Design review of a minibinder against a PD-(D/E)XK nuclease domain protein

The target is a PD-(D/E)XK nuclease domain-containing protein from Anaerostipes sp.

Target sequence: MRRFWEYGKRMKIRKLFEDNSKIWNRQPLFDAVWKKDTETATKEMNKLLRKTISYHDYKEDFYHAFLAGIFAGAGYMVESNKEHGEGRSDVVVYDSIDGRVVIFEAKYSKTIDAMDQDCQAAIKQIDQRMYAKEYEDSCDEVICYGISFYKKRCTILKK

Starting binder sequence: SLTLREQAIRKLEEFLELIKEAIEEGDEEATKTLMIQAYGFIILIAADDDDDDDDEDFKEAARKGLALLSSYPPDYDAEEFVELLEKLIEKLKQ

Predicted complex (target, then binder):
């Protein structure tokens, strides 16, 4: 019952967003993410963050929702996991056309000086908890990023 | 042929319909997913850099909508999100 309804709803959602990626998509950010260009991805993500963060507090839940939301709003399939405390804070973005997946692990820095260290900690967490292993058999490529947020800024580093 | 403004409003109305259906059926996962997707779509509207003067009031309404959703998602129940999305759609139609 619910599974059949969920299939129909999932197809409806995918069709709803098909044109979004063509019209409202910020191509430089998404191109950079798939091309593993962390310098451009950081620059473009910071542009989006600056335009939106002035309406929000600097809460971890905002940054996590922001990260998941920009990909979901562009029409990507997204899985989002946020645990309270020191647990998971990851966003998984699927490119079903090319059989690719991106995993972001998010950290929330307390100072600007901590941002690079927190990105490296995020990358280590992906490795130690083997997040990529779930996808290696079903996807042609798995791309892993650490991302750290501090106030109006983020930094993205690749594994 | 719809304008970008009309297309955006139409998509937000479809989100509203889907979110209401998910709430009525008690599907918490679908409700959360749809709310995140609607929020992300509003971000993309608000962040658009196009300098077309005809759309500036529309983009400003989207930015104000983000302010109404400033505690998203942990501070809103789904019915509160629906009310705020309805307000945004009304403003965008003006």
């Amino acid at each position: 019952m619910r599974r059949f309804w969920e299939y129909g709803k999932r197809m409806k959602i995918r069709k709803l967003f098909e044109d979004n990626s063509k019209i409202w998509n910020r191509q430089p950010l998404f191109d950079a993410v798939w091309k593993k260009d962390t310098e451009t991805a950081t620059k473009e993500m910071n542009k989006l963050l600056r335009k939106t963060i002035s309406y929000h507090d600097y809460k971890e839940d905002f940054y996590h929702a922001f990260l998941a939301g920009i990909f979901a709003g562009a029409g990507y399939m997204v899985e989002s996991n946020k645990e309270h405390g020191e647990g998971r804070s990851d966003v998984v973005v699927y490119d079903s056309i090319d059989g690719r997946v991106v995993i972001f692990e998010a950290k929330y820095s307390k100072t600007i000086d901590a941002m690079d260290q927190d990105c490296q900690a995020a990358i280590k967490q992906i490795d130690q908890r083997m997040y990529a292993k779930e996808y290696e058999d079903s996807c042609d490529e798995v791309i892993c990023y650490g991302i750290s947020f501090y106030k109006k800024r983020c930094t993205i580093l690749k594994k | 042929s719809l304008t970008l403004r009309e297309q955006a409003i139409r998509k937000l109305e479809e989100f509203l319909e889907l979110i209401k259906e998910a709430i009525e059926e008690g599907d918490e996962e679908a409700t959360k997913t749809l709310m995140i997707q609607a929020y992300g779509f509003i971000i993309l509207i608000a962040a658009d850099d196009d300098d077309d003067d005809d759309d500036e009031d529309f983009k400003e309404a989207a930015r104000k909508g983000l302010a109404l959703l400033s505690s998203y998602p942990p501070d809103y129940d789904a019915e509160e999100f629906v009310e705020l999305l309805e307000k945004l759609i009304e403003k965008l139609k003006q």

Every structure, contact and outcome here comes from a computational prediction, and none from a laboratory measurement.

The first candidate combines Ala30Leu, Ala47Met and Leu66Asp, and the predicted effect is negative. In the starting binder, Ala30 grazes target Lys9, Ala47 sits against target Leu48 and hydrogen-bonds to Lys51 through its backbone, and Leu66 rests on target Thr52. The substituted binder cannot be placed reliably. Crowding at position 47 or the acid at 66 could be responsible, and the starting sequence remains the working design.

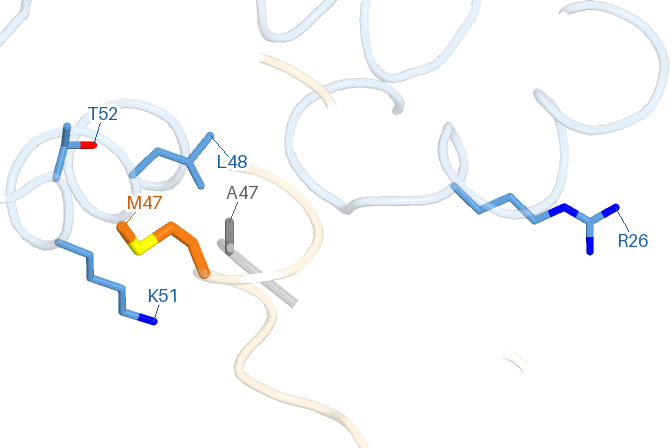
Ala47Met near target Leu48, Lys51 and Thr52, with the old side chain gray, the new one orange and target residues blue. The close-ups each come from a single predicted structure, whose polar contacts are dashed; only those that persist from model to model count as bonds in the text.

Leu4Ile with Leu34Ile makes little predicted difference. Binder position 4 keeps its contact with target Ile23 and Trp24, while position 34 loosens against target Ile13. Both substitutions preserve size and hydrophobicity, which may be why they are tolerated. Neither is kept.

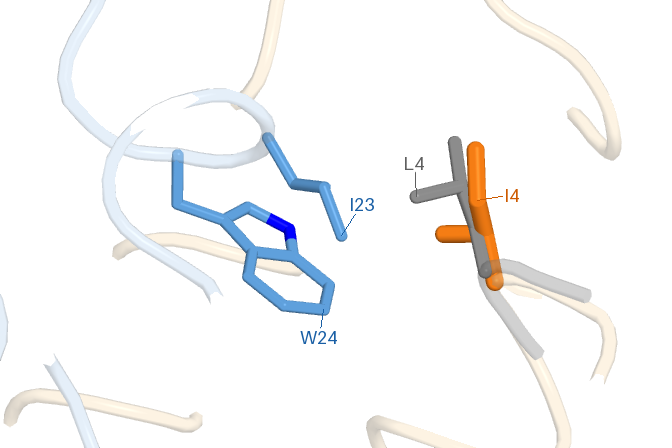
Leu4Ile beside target Ile23 and Trp24.

For Gln7Arg and Leu69Met, the predicted effect is neutral. Binder Arg7 brushes target Asp19 as well as Ile23 but forms no salt bridge, and Met69 only just reaches target His56. Such marginal contacts seem to add little, and the working design stands.

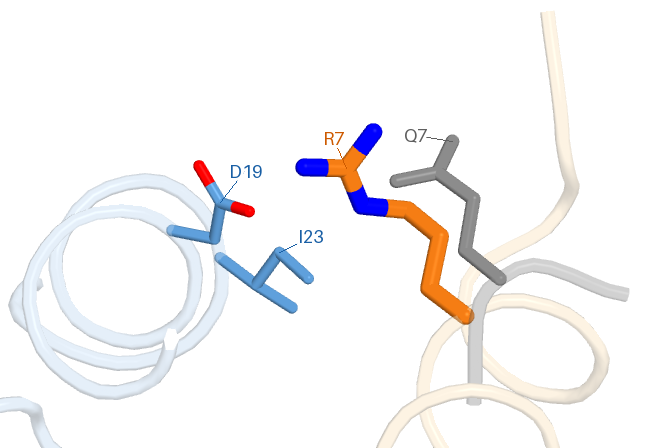
Gln7Arg near target Asp19 and Ile23.

Phe41Tyr together with Pro73Val has a positive predicted effect. Binder position 41 keeps an aromatic ring against target Trp24 but leaves Asn20. Val73 touches target Ala65 more lightly than the proline did, while neighboring binder Pro74 gains target Phe62. Removing a proline may let this end of the third helix settle differently, though the contacts do not clearly explain the gain. Both substitutions enter the working design.

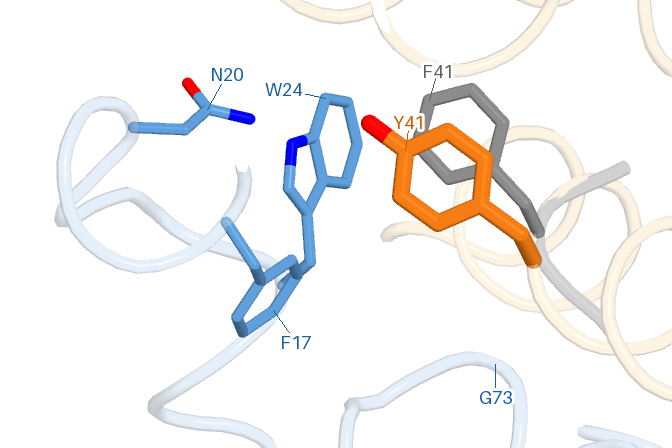
Phe41Tyr with target Phe17, Asn20, Trp24 and Gly73.

Lys11Glu and Glu21Val leave the prediction about where it was. Binder position 11, in the first helix, gives up its contact with target Leu16, and position 21 loses a faint one with target Lys9. Neither contact appears essential, and the pair is set aside.

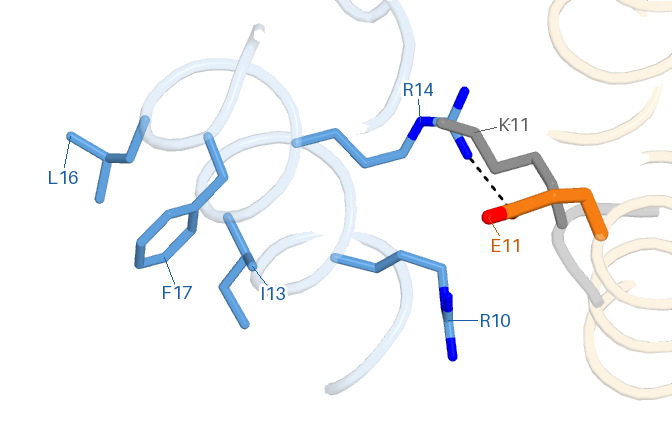
Lys11Glu near target Arg10, Ile13, Arg14 and Leu16.

With Tyr39Trp and Gly40Ile, the predicted effect is strongly negative. In the working design's second helix, Tyr39 lies against target Phe62, and Gly40 passes close to target Gly69, Ile70 and Gly73. The candidate yields no dependable binding arrangement. Glycines facing each other let helices approach closely, so a branched isoleucine could wedge them apart, although the larger ring at 39 may also interfere. The candidate is dropped.

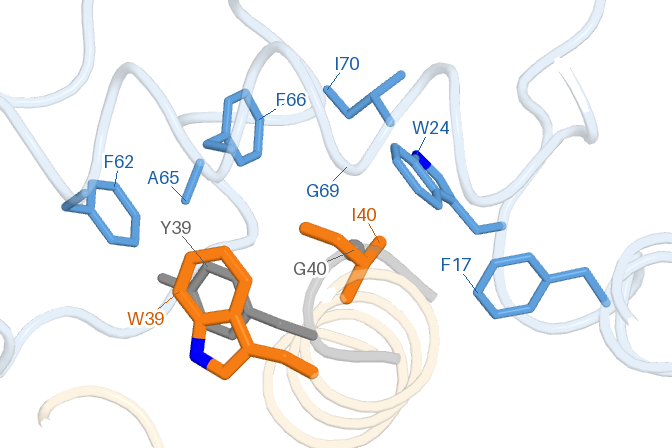
Gly40Ile and Tyr39Trp with target Phe62, Ala65, Phe66, Gly69 and Ile70.

The predicted effect of Glu25Met plus Ala46Thr is negligible. Binder Met25 finds target Trp5, where the glutamate had no lasting partner, and position 46 trades a light touch on target Thr52 for one on Lys51. The binder moves and picks up other contacts, including Leu44 with target Trp24, but these bring no net benefit and nothing is carried forward.

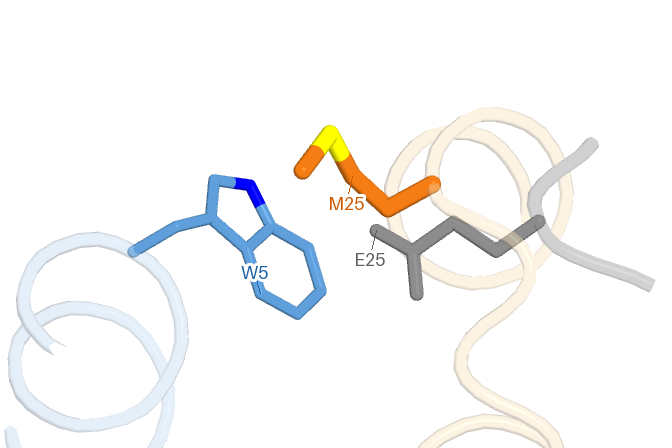
Glu25Met beside target Trp5.

Combining Lys11Glu, Phe15Tyr and Pro74Val gives a strongly positive predicted effect. Binder Val74 reaches target Asp61, His64, Ala65 and Lys82, where the proline met Asp61 and Phe62. Tyr15 rests on target Leu16, whereas Phe15 had no consistent partner in the working design, and Glu11 only skims that leucine.

The binder also reseats, bringing its Ile43 onto target Gly69, Leu44 onto Trp24 and Arg63 onto Thr52, while its Ile45 and Asp48 leave Trp24. Lys11Glu was part of a neutral pair earlier, so the valine's broader fit and the tyrosine are the likelier contributors, but neither is tested alone. All three join the working design.

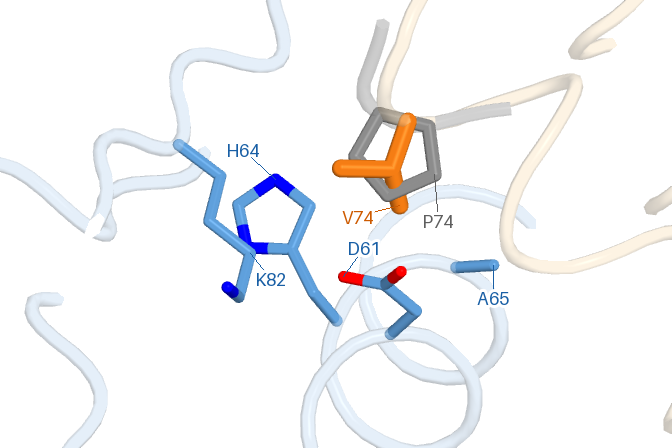
Pro74Val with target Asp61, His64, Ala65 and Lys82, the old binder laid onto the new pose.

Ala47Arg with Ser70Thr is strongly negative in the prediction. Binder position 47 moves from target Lys51 to Trp24 and Leu48, and position 70 keeps target Phe62 but loses Asp61. The binder is displaced, breaking the salt bridge from its Asp49 to target Lys51 and pulling Ile43 off target Gly69. A long, positive side chain may fit poorly beside that lysine, and threonine's extra methyl may crowd position 70. Both are discarded.

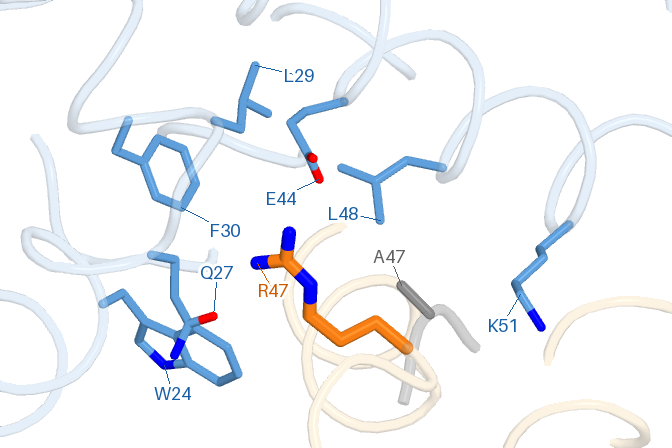
Ala47Arg among target Trp24, Leu29, Phe30, Leu48 and Lys51.

Ile43Ser and Asp75Asn together have a negative predicted effect. Binder Ile43 covered target Phe66, Gly69 and Ile70, whereas in the shifted complex Ser43 hydrogen-bonds to target Arg26. Asn75 replaces a like-charge encounter with target Asp61 by a hydrogen bond. That looks favorable in itself, so the lost hydrophobic contact at 43 is the more plausible cause. The working design is unchanged.

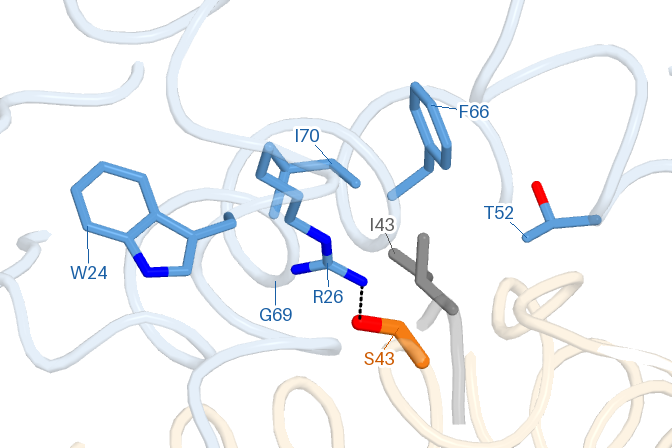
Ile43Ser with target Arg26, Phe66, Gly69 and Ile70.

The predicted effect of Tyr15Phe, Gln37Met and Ser71Lys is negative. Binder Phe15 lets go of target Leu16, and Lys71 loses the serine's hydrogen bond to target Asp61 without forming a salt bridge. Met37 keeps target Phe17 and adds Phe4, but the binder slides, and its Ile36, Tyr39 and Ile43 lose target Ala68, Ala65 and Gly69, respectively. New contacts near the target's N-terminus apparently do not make up for these losses, and the set is rejected.

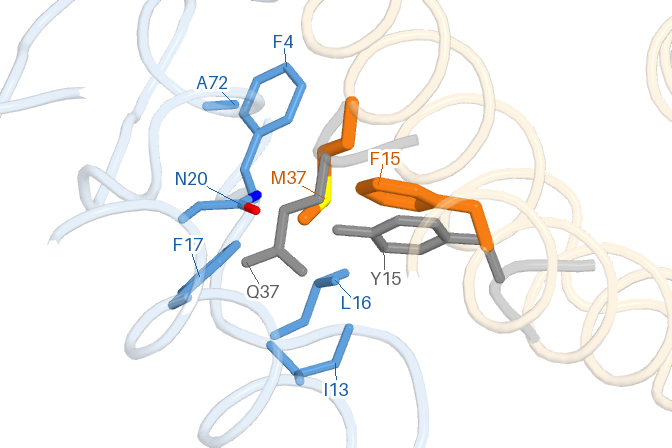
Gln37Met and Tyr15Phe with target Phe4, Leu16 and Phe17.

For Glu29Asp, Glu60Asp and Leu66Ala, the predicted effect is negative. Binder position 29 stays clear of the target, and position 60 loses only a glancing contact with target Ser54. Ala66 no longer reaches target Thr52 and merely grazes Phe62, while the binder shifts and its Tyr15, Ile43 and Ala47 each lose a partner. Shortening position 66 is the likeliest cause, though aspartate is also a poorer helix former than glutamate. None is retained.

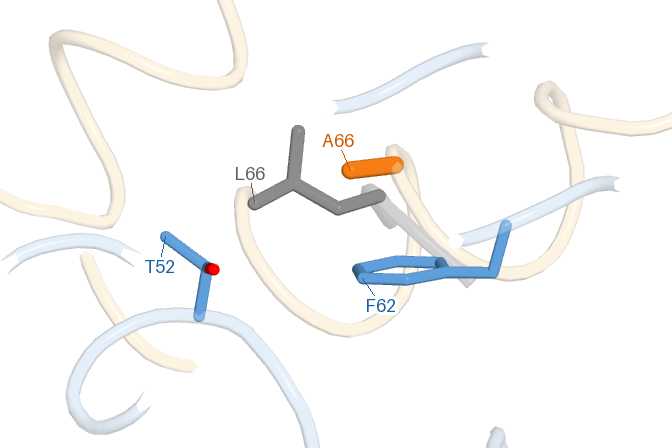
Leu66Ala near target Thr52 and Phe62.

Tyr15His with Leu66Arg comes out roughly neutral. Binder His15 contacts target Phe17 in place of Leu16. Arg66 lies along target Thr52 and Ile53, hydrogen-bonds to the Thr52 backbone and forms a salt bridge with target Asp57. As the binder repositions, however, its Arg63 leaves target Thr52 and its Ser71 loses the hydrogen bond to target Asp61. Arginine's long aliphatic stem may stand in for leucine as alanine and aspartate could not, but the working design stays.

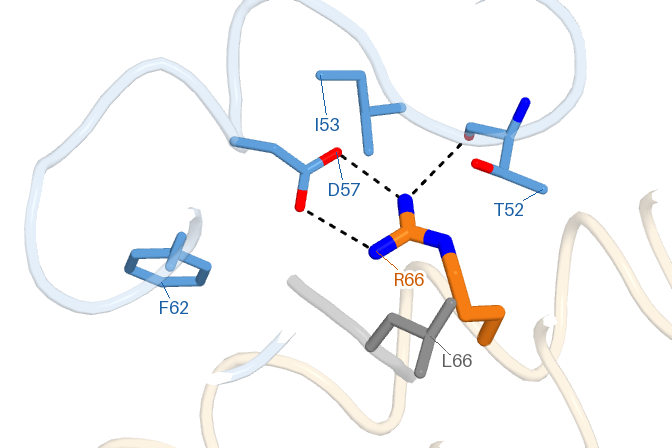
Leu66Arg with target Thr52, Ile53, Asp57 and Phe62.

Arg63Ile and Lys64Ser produce no appreciable predicted change. Binder Arg63 hydrogen-bonded to the backbone of target Lys51 and leaned on Thr52, and the isoleucine only brushes them. Position 64 has no regular target partner either way. The arginine's hydrogen bond therefore seems dispensable, and the pair is not adopted.

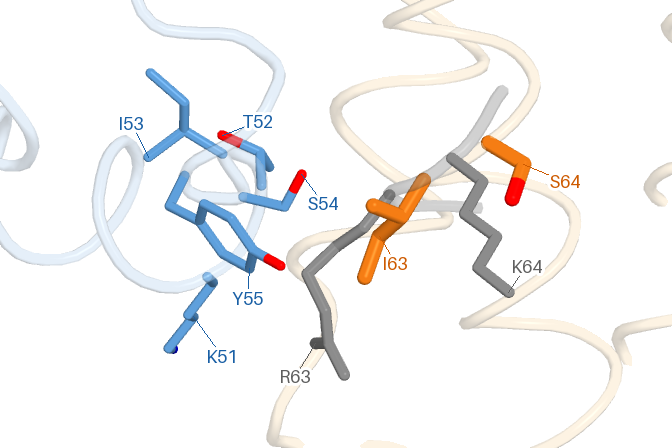
Arg63Ile and Lys64Ser near target Lys51, Thr52, Ile53 and Ser54.

Leu44Gln paired with Ser70Pro has a strongly negative predicted effect. Binder position 44 still meets target Trp24, and position 70 still meets target Asp61 and Phe62. Yet the binder moves, and its third helix loses contacts from Arg63, Ser71 and Val73 to target Thr52, Asp61 and Ala65, respectively. Proline lacks the backbone amide hydrogen a helix relies on and may distort this stretch, while glutamine puts a polar group against a largely hydrophobic ring. Neither goes forward.

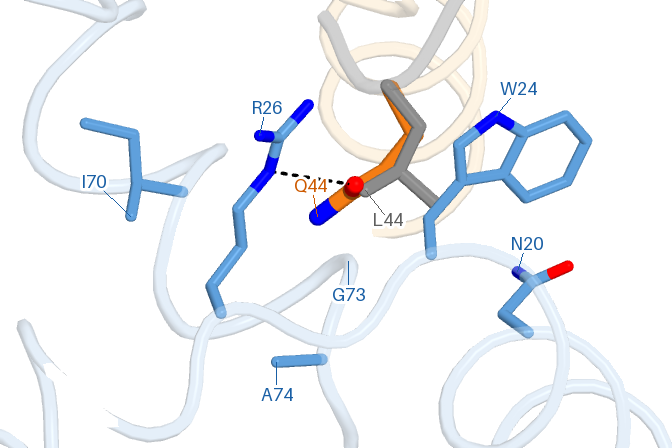
Leu44Gln with target Asn20, Trp24, Arg26 and Ile70.

With Glu11Asn, Ile36Glu and Ser70Ala, the predicted effect is about neutral. Binder position 11 still skims target Leu16. Glu36 exchanges the isoleucine's firm contact with target Ala68 and Ala72 for light touches on Gly69, Ala72, Val78 and Ser80. Ala70 keeps target Asp61 and Phe62, suggesting that this position needs a small side chain more than a hydroxyl. The working design is retained.

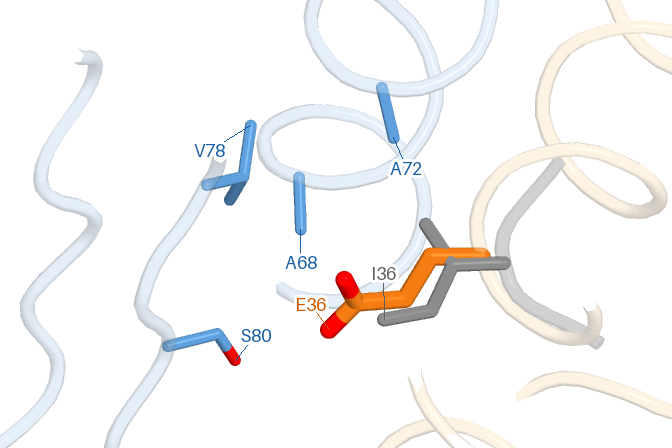
Ile36Glu near target Ala68, Ala72, Val78 and Ser80.

The best design overall carries Lys11Glu, Phe15Tyr, Phe41Tyr, Pro73Val and Pro74Val. It is predicted to be far better than the start, with a confidently modelled interface.

Final binder sequence: SLTLREQAIRELEEYLELIKEAIEEGDEEATKTLMIQAYGYIILIAADDDDDDDDEDFKEAARKGLALLSSYVVDYDAEEFVELLEKLIEKLKQ

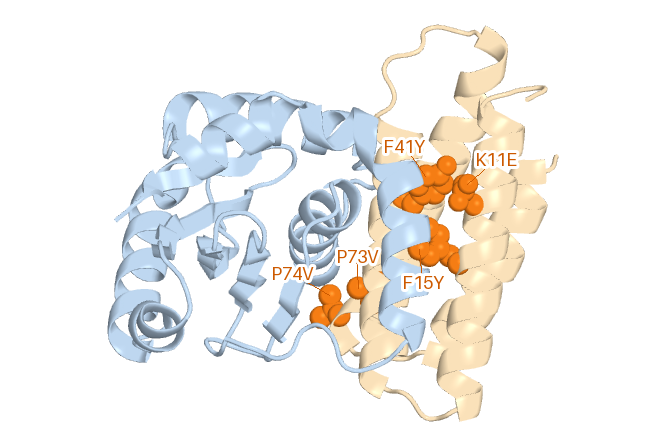
The whole final complex, with the target pale blue, the binder pale orange and side chains that differ from the start as orange spheres.

The predictions favor a binder whose second helix lies closely along the target helix running from Ala65 to Gly73. They favor hydrophobic Ile43 on target Phe66, Gly69 and Ile70, Leu44 on target Trp24, and Tyr39 on target Ala65, with glycine at 40 and alanine at 47. The binder's Tyr41 ends up against target Asn20, and its loop residue Asp49 pairs with target Lys51.

In the binder's third helix, the predictions favor leucine or arginine at 66 to reach target Thr52, serine or alanine at 70 against target Asp61 and Phe62, and serine at 71 to hydrogen-bond with target Asp61. Valines at 73 and 74 belong to the improved designs, with Val74 spanning target Asp61, His64, Ala65 and Lys82. In the first helix, Tyr15 on target Leu16 is favored and histidine is tolerated, while positions 11, 36 and 63 appear permissive.

Because the substitutions came in groups, each of these preferences is an inference. On that footing, the predictions argue against added bulk at binder positions 39, 40 and 47, polar residues at 43 and 44, alanine or aspartate at 66, threonine or proline at 70, and lysine at 71. They also disfavor gaining contacts at the edges at the expense of the close fit between the central helices.